# Mutating a nanobody against a bacterial phage integrase

The target is a bacterial phage integrase, or possibly one domain of it.

Target sequence: MKQYHDKLKAELWKRDRIKEIPKTWKEAVIRWFDEMQHKRSLIDDQWHVKWLNKYFSHLYLTEISKDLIDEIAKKREDEDVAPASVNCLLAFIRSVLRKAANKWARMM

Starting nanobody, numbered sequentially along the chain: QVQLQESGGGLVQAGGSLRLSCAASGNRRYFAELGWYRQAPGKEREFVAAIDRRGDTMYADSVKGRFTISRDNAKNTVYLQMNSLKPEDTAVYYCASGFSEYWGQGTQVTVSS

Predicted complex (target, then binder):
């Protein structure tokens, strides 16, 4: 789970003292994982990203509306998965969007 | 409502191979993601590998290149092929449904030096 890339990420972070605010889902997810390395497990979160890739990977954060999130929940439910699978997917999406709205936007 | 039954554990010499199986029965909704965790004495349980219905896989860094996870959706069975085994792989191996709602009883893998 922990990657040799941690050294490279730290070096790049030190060299770039002005970080851009993530505007796309992909950028937000990358930053989210960088900031959440303290979690005991990120495996479920990695599954969520893999599943969401076909729906969100090309989107700006402003394009991820409440209606789109409802559609995503329905698509996951239609795959005949456990209720926890849908609930955890939605919780992950909310966690990423809340960081973008509350933490990263305040840095502006 | 869901049962996960592991098999295939045992004693093997370092450098050897072992194949674990996990047969899943019950409500198929809990089998979208299936995986393996392991717990060595005195250590926390750690992720080993997982696979979804599409065949997409994830592996812990410590087992990449040595372990291969696969599944047979018709049999609702997941396999873990473990090659180039090391004493550090000694643990109880657990099959688990995605999001860890259901766990098997575990199968012991012991790798002697």
């Amino acid at each position: 789970m922990k990657q040799y890339h941690d050294k490279l990420k730290a070096e790049l972070w030190k060299r770039d003292r002005i970080k851009e605010i993530p505007k796309t889902w992909k950028e937000a997810v990358i930053r989210w994982f960088d900031e959440m390395q303290h979690k005991r497990s990120l495996i479920d979160d990695q599954w969520h990203v893999k599943w969401l890739n076909k729906y969100f990977s090309h989107l700006y954060l402003t394009e991820i509306s409440k209606d789109l999130i409802d559609e995503i929940a329905k698509k996951r439910e239609d795959e005949d998965v456990a209720p926890a699978s849908v609930n955890c997917l939605l919780a992950f999406i909310r966690s990423v969007l809340r960081k973008a709205a509350n933490k990263w936007a305040r840095m502006m | 409502q869901v049962q996960l039954q592991e098999s295939g554990g045992g004693l093997v010499q370092a450098g050897g191979s072992l194949r674990l199986s996990c047969a899943a029965s019950g409500n198929r909704r809990y089998f979208a993601e299936l995986g393996w965790y392991r717990q060595a004495p005195g250590k926390e349980r750690e992720f080993v590998a997982a696979i979804d219905r599409r065949g997409d896989t994830m592996y812990a860094d410590s087992v990449k290149g040595r372990f291969t996870i696969s599944r047979d959706n018709a049999k609702n069975t997941v396999y873990l092929q473990m090659n180039s085994l090391k004493p550090e792989d000694t643990a109880v191996y657990y099959c688990a449904s995605g999001f860890s709602e259901y766990w098997g009883q575990g199968t012991q893998v012991t790798v002697s030096s």

All structures and changes in binding described here are computed, not measured, and reflect how a structure prediction model rates each variant's interface.

1. F31L, in CDR1, leaves predicted affinity essentially unchanged. Neither phenylalanine nor the smaller leucine makes a lasting contact with the target, so the mutation appears to fall outside the binding surface. The starting nanobody remains the template, the design on which the next variant is built.

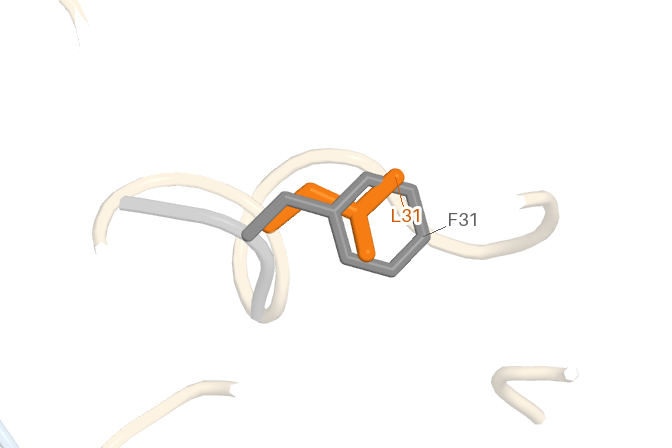
F31L has no target residue near enough to be drawn; in the close-ups, old side chains are gray, new ones orange and target residues blue. Only one of the repeated predictions is pictured each time, with dashes for its possible hydrogen bonds; the text counts only contacts that most of the models share.

2. With M58V, in CDR2, the modelled interaction gets much weaker. Methionine lies across target Ile43, Gln46, Trp47 and Lys50, whereas the valine variant cannot be placed reliably on the target. Both side chains are hydrophobic, but a short, branched one probably cannot cover the surface that a long, flexible one does. Met58 stays.

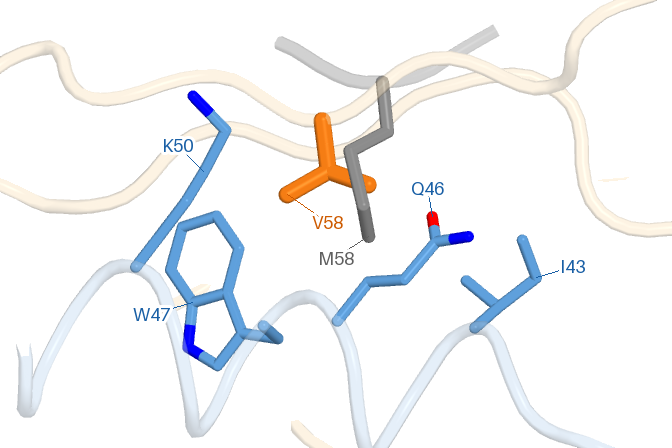
M58V is shown with target Ile43, Gln46, Trp47 and Lys50.

3. A32K, M58H and F99N, one in each CDR, together decrease predicted affinity sharply. In the template, Ala32 grazes target Val81, Met58 covers the patch around target Trp47, and Phe99 rests against target Asp44, His48 and Ser85. The variant has no dependable binding mode. Replacing nonpolar side chains with polar ones may cost packing, but the mutations cannot be judged separately, and none is kept.

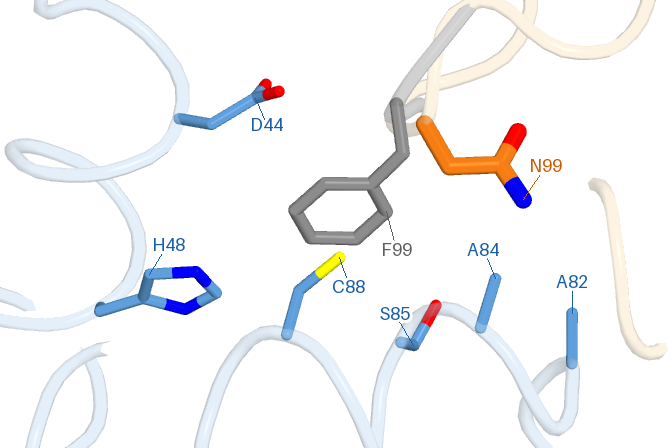
F99N, laid onto the template's pose, is shown with target Asp44, His48, Ala82, Ala84, Ser85 and Cys88.

4. A50V, in CDR2, brings a large increase in predicted affinity. Alanine and valine both touch target Trp47, and valine's extra methyl groups probably fit the indole ring more snugly. Nearby contacts adjust: binder Glu33 gains a hydrogen bond to Trp47, Ala32 settles against target Val81, and Phe99 moves from target His48 and Ser85 toward Ile43. This variant becomes the template.

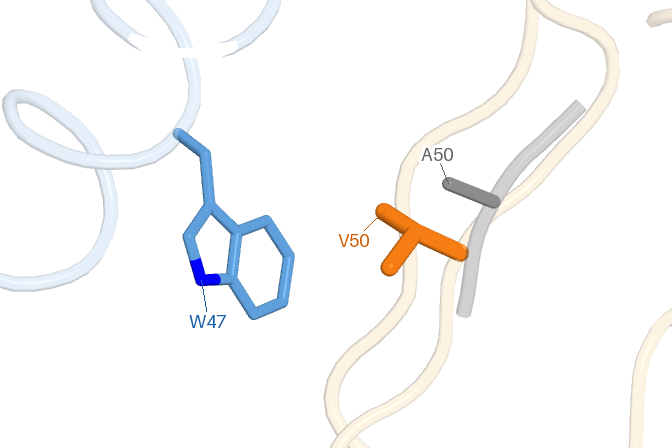
A50V is shown with target Trp47.

5. The modelled interaction gets much weaker with V50A and R54D in CDR2 and E101R in CDR3. Returning to alanine undoes the hydrogen bond from binder Glu33 to target Trp47 and the packing of Ala32 on target Val81. Asp54 removes a positive charge from beside target Lys54 but finds no steady partner, while residue 101 only brushes target Ala84 in either form. Given variant 4, losing valine plausibly explains much of the decline. The template is unchanged.

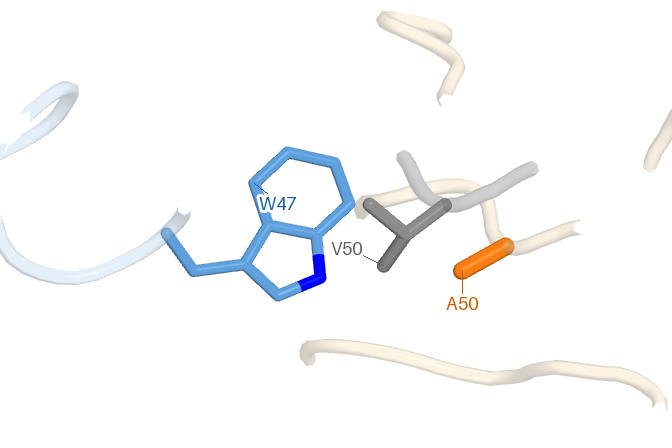
V50A is shown with target Trp47.

6. R29L, in CDR1, decreases predicted affinity greatly. Arg29 lies along a target loop, packing against Asp80 and Val81, forming a salt bridge with Asp80 and hydrogen bonding to the Val81 backbone. Its own backbone pairs with that of target Ala82. With leucine, the model finds no convincing placement, which suggests that a hydrocarbon side chain cannot replace the charged, hydrogen-bonding guanidinium group. Arg29 is retained.

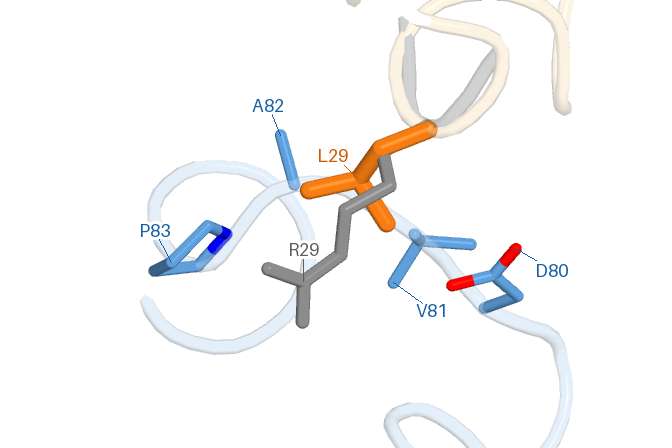
R29L, laid onto the template's pose, is shown with target Asp80, Val81, Ala82 and Pro83.

7. Combining Y30V in CDR1 with R53K and D56N in CDR2 makes the modelled interaction much weaker. Tyr30 rests on target Ala82, which valine scarcely reaches. Arg53 donates hydrogen bonds to the backbone of target Glu79 and Asp80, whereas lysine forms a salt bridge with Asp80. Residue 56 is marginal before and after. The new salt bridge evidently does not offset the losses, whose individual shares are unknown, and the variant is set aside.

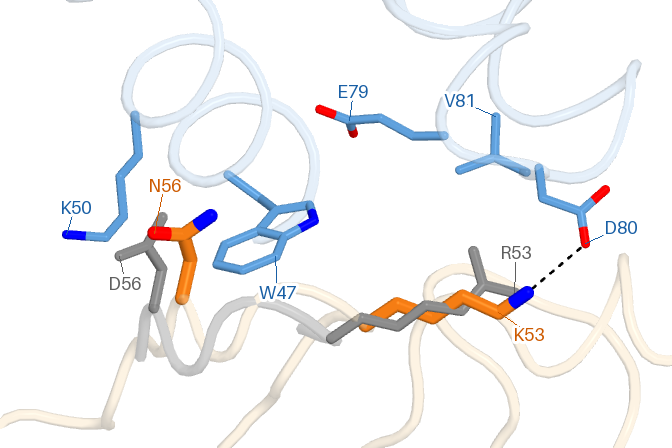
R53K and D56N are shown with target Trp47, Lys50, Glu79, Asp80 and Val81.

8. T57S, in CDR2, makes no appreciable difference to predicted affinity. Threonine and serine both skim target Trp47 and Lys50, so the deleted methyl group seems to contribute little. The template keeps Thr57.

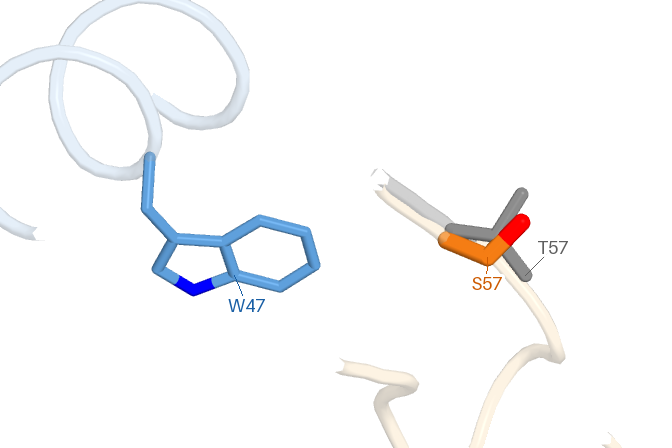
T57S is shown with target Trp47.

9. Predicted affinity decreases steeply with R29T and E33T in CDR1 and F99E in CDR3. Thr29 preserves packing on the target loop and the backbone pairing with Ala82, but loses the salt bridge to Asp80. Thr33 still touches target Trp47, without glutamate's hydrogen bond to it or salt bridge to target Arg76. Glu99 trades phenylalanine's packing on target Ile43, Asp44 and Trp47 for a hydrogen bond to Ser85. Lost charge pairing and lost aromatic packing may both contribute. None of these mutations is kept.

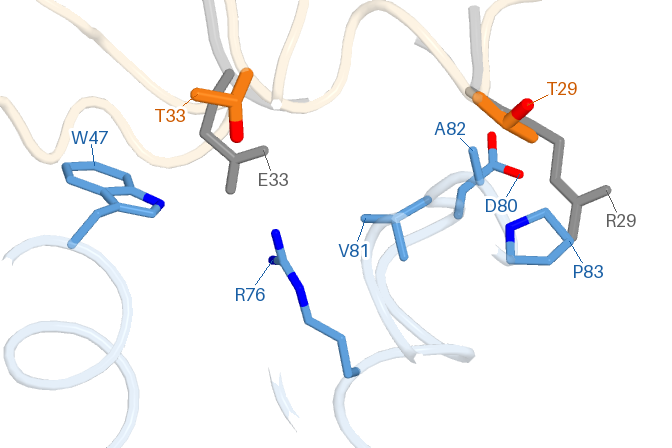
R29T and E33T are shown with target Trp47, Arg76, Asp80, Val81, Ala82 and Pro83.

10. R28Y in CDR1, with V50Q and R53N in CDR2, leaves the modelled interaction far weaker. Arg28 has only a glancing contact with target Asp80, but Val50 packs against target Trp47 and Arg53 bonds to the backbone of target Glu79 and Asp80. The variant's placement is uncertain. A polar amide may suit the indole poorly, and asparagine may be too short to reach the backbone, though neither is tested alone. The template stands.

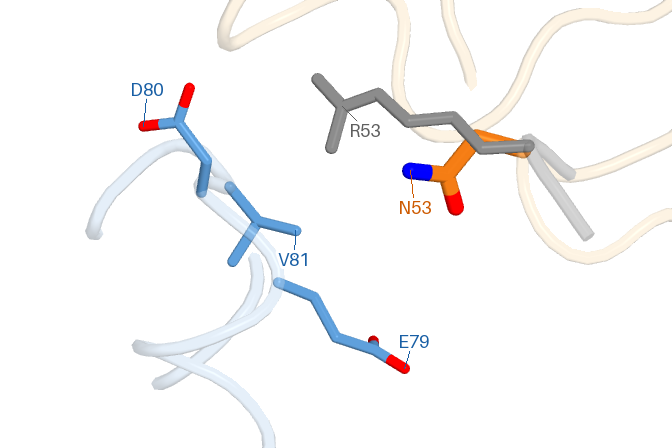
R53N, laid onto the template's pose, is shown with target Glu79, Asp80 and Val81.

11. R54Q in CDR2, with G98W and S100R in CDR3, increases predicted affinity. Gly98 and Ser100 have no steady target contacts, whereas Trp98 packs against target Ile43, Asp44 and Trp47, and Arg100 forms a salt bridge with Asp44. Neutral Gln54 removes the like charge beside target Lys54, which now pairs with binder Asp56. Binder Glu33 also gains a hydrogen bond to target Ser85, and Phe99 shifts from target Ile43 and Trp47 toward Ala84. Added packing and better charge matching are both plausible causes, and all three mutations enter the template.

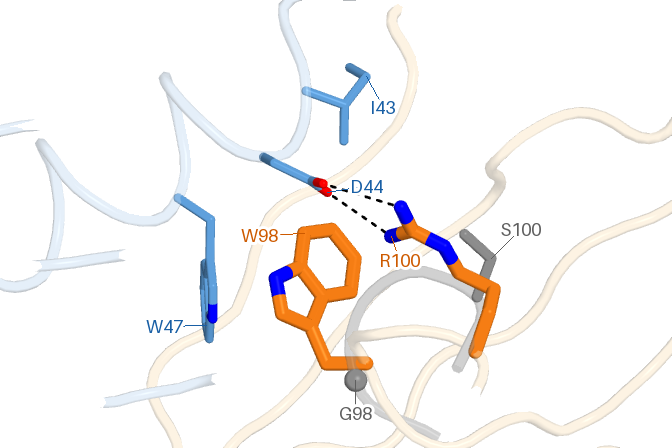
G98W and S100R are shown with target Ile43, Asp44 and Trp47.

12. The modelled interaction gets much weaker when E33Y, D52N and W98G, one in each CDR, are combined. In the template, Glu33 hydrogen bonds to target Trp47 and Ser85 and pairs with Arg76, while Asp52 and Trp98 both pack against Trp47. The variant has no reliable placement. Losing the carboxylate at 33 and the indole at 98 seems more disruptive than the similarly shaped amide at 52, but this is an inference. The template is retained.

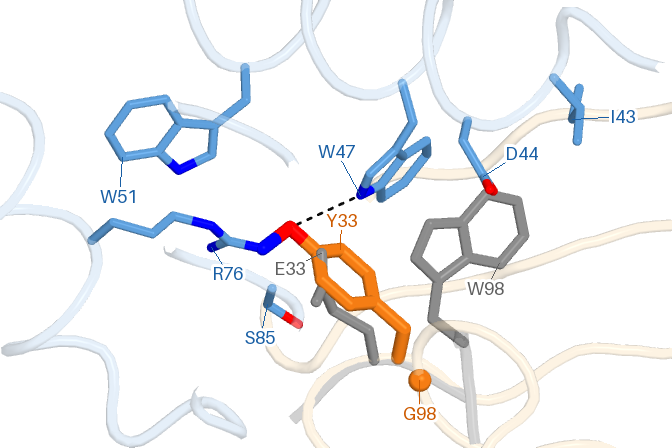
E33Y and W98G are shown with target Ile43, Asp44, Trp47, Trp51, Arg76 and Ser85.

13. V50F, in CDR2, causes a large decrease in predicted affinity. Valine fits against target Trp47, but with phenylalanine the model no longer settles on a binding mode. The ring may be too bulky among this template's neighboring side chains. Val50 stays.

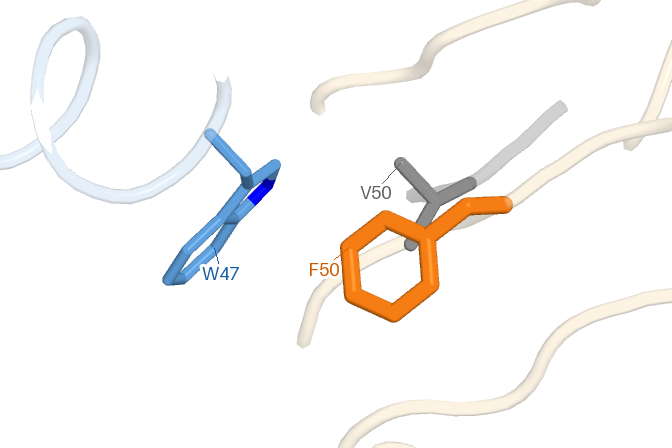
V50F is shown with target Trp47.

14. With V50F and D52N in CDR2 and F99G in CDR3, the modelled interaction gets stronger. Phe50 reaches target Ile43 as well as Trp47, and Asn52 touches Trp47 as aspartate did. Glycine gives up the packing of Phe99 on target His48, Ala84, Ser85 and Cys88, but binder Trp98 leaves Ile43 and takes over that surface. Since V50F alone lowers predicted affinity, its effect depends on one or both of its companions. Removing the ring at 99 probably lets Trp98 shift and make room for Phe50, although a role for Asn52 cannot be excluded. This variant is the new template.

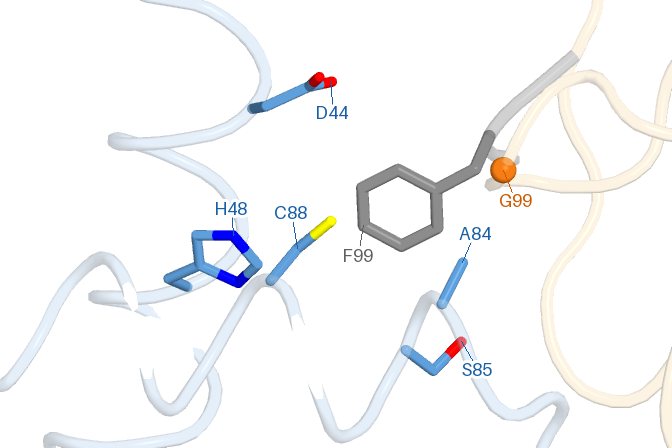
F99G is shown with target Asp44, His48, Ala84, Ser85 and Cys88.

15. R29G, D56L and E101N, one in each CDR, decrease predicted affinity markedly. They remove the side chains that form salt bridges with target Asp80 and Lys54, while Glu101 only skirts target Ala82 and Ala84. No trustworthy complex emerges. The result agrees with the sensitivity of position 29 in variant 6, though losing Asp56 may add to it. The template is unchanged.

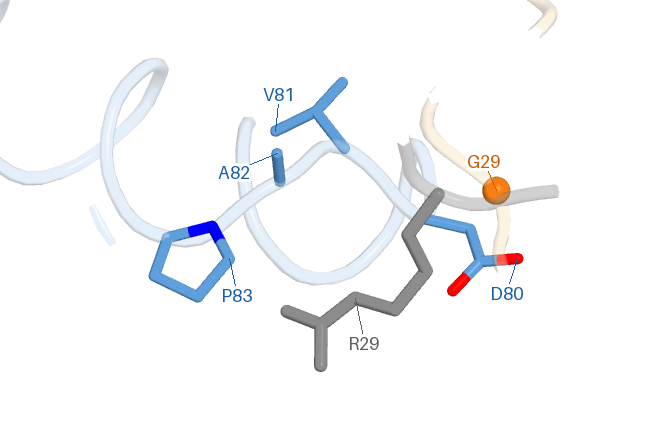
R29G, laid onto the template's pose, is shown with target Asp80, Val81, Ala82 and Pro83.

16. After R53K, in CDR2, the modelled interaction is about as strong as before. Lysine keeps the hydrogen bond to the backbone of target Glu79 and loses the one to Asp80. A long, positively charged donor seems sufficient here, which suggests that the decline in variant 7 owes more to its other mutations, although the template differs. Arg53 stays.

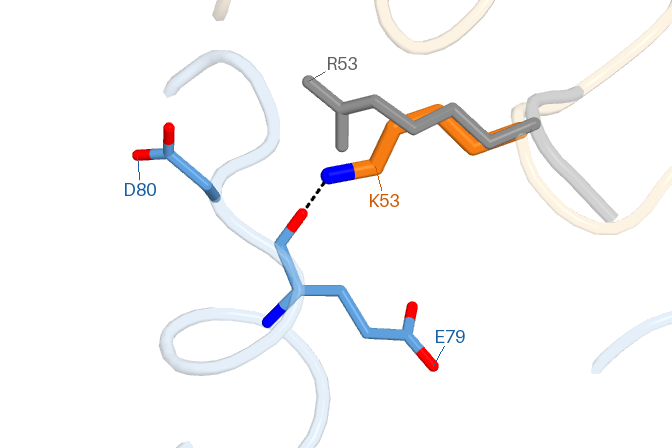
R53K is shown with target Glu79 and Asp80.

17. Y30G, F50M and E101K, one in each CDR, produce a large decrease in predicted affinity. Glycine loses tyrosine's packing on target Ala82 and Pro83, methionine holds target Trp47 but not Ile43, and Lys101 lacks even glutamate's faint contacts. The nanobody shifts, and binder Arg29 loses its salt bridge to target Asp80 and its backbone pairing with Ala82. Tyr30 may help hold CDR1 against this loop, but its role is not isolated. The variant is discarded.

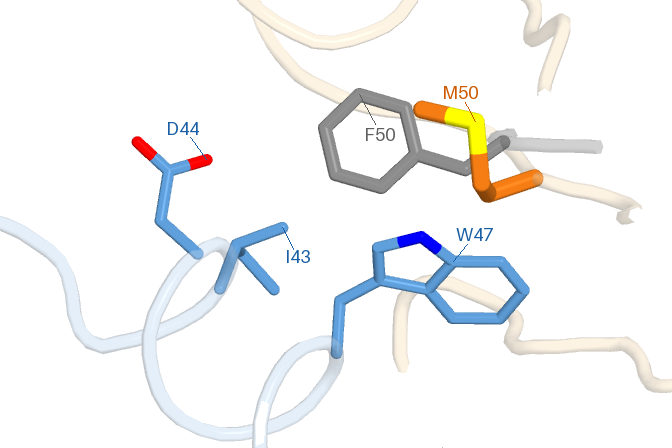
F50M is shown with target Ile43, Asp44 and Trp47.

Variant 14 is the best design overall, with a confidently modelled interface and much higher predicted affinity than the starting nanobody. It carries A50F, D52N, R54Q, G98W, F99G and S100R.

Final sequence: QVQLQESGGGLVQAGGSLRLSCAASGNRRYFAELGWYRQAPGKEREFVAFINRQGDTMYADSVKGRFTISRDNAKNTVYLQMNSLKPEDTAVYYCASWGREYWGQGTQVTVSS

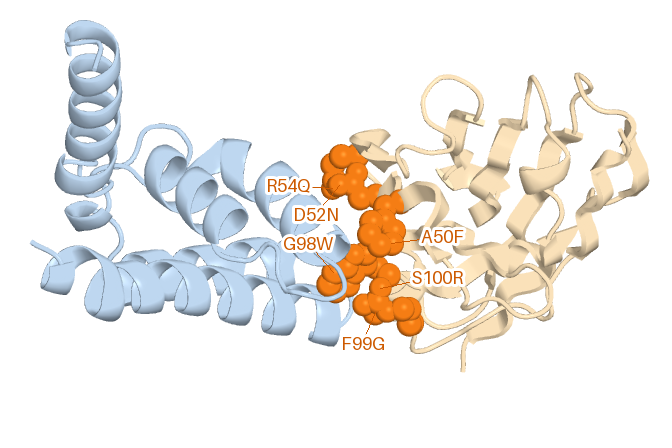
The final complex is shown with the target in pale blue, the binder in pale orange and the side chains that differ from the start as orange spheres.

The predictions favor a binder that covers the target's helical surface around Ile43 and Trp47 with fitted hydrophobic side chains. Here these are a long methionine at 58, framework Phe47, phenylalanine at 50, and a tryptophan at 98 that extends to target His48, Ala84, Ser85 and Cys88. Bulk at 50 depends on its surroundings: valine is favored over alanine, and phenylalanine is favored only in the company of Asn52 and Gly99.

Around this core, the predictions favor complementary charges. Binder Arg29 pairs with target Asp80 and, alongside Tyr30, holds the adjoining loop, while arginine or lysine at 53 bonds to the backbone of target Glu79. Binder Glu33 links target Arg76, Trp47 and Ser85. Binder Asp56 meets target Lys54, Arg100 meets target Asp44, and framework Glu44 meets target Arg40.

The clearest things to avoid in these models are replacing Arg29 with a nonpolar residue, shortening Met58, and placing a ring at 50 without adjusting its neighbors. Removing Glu33 or Tyr30 also looks unfavorable, though that evidence comes only from combined mutations. Conservative changes at 31 and 57 make little predicted difference.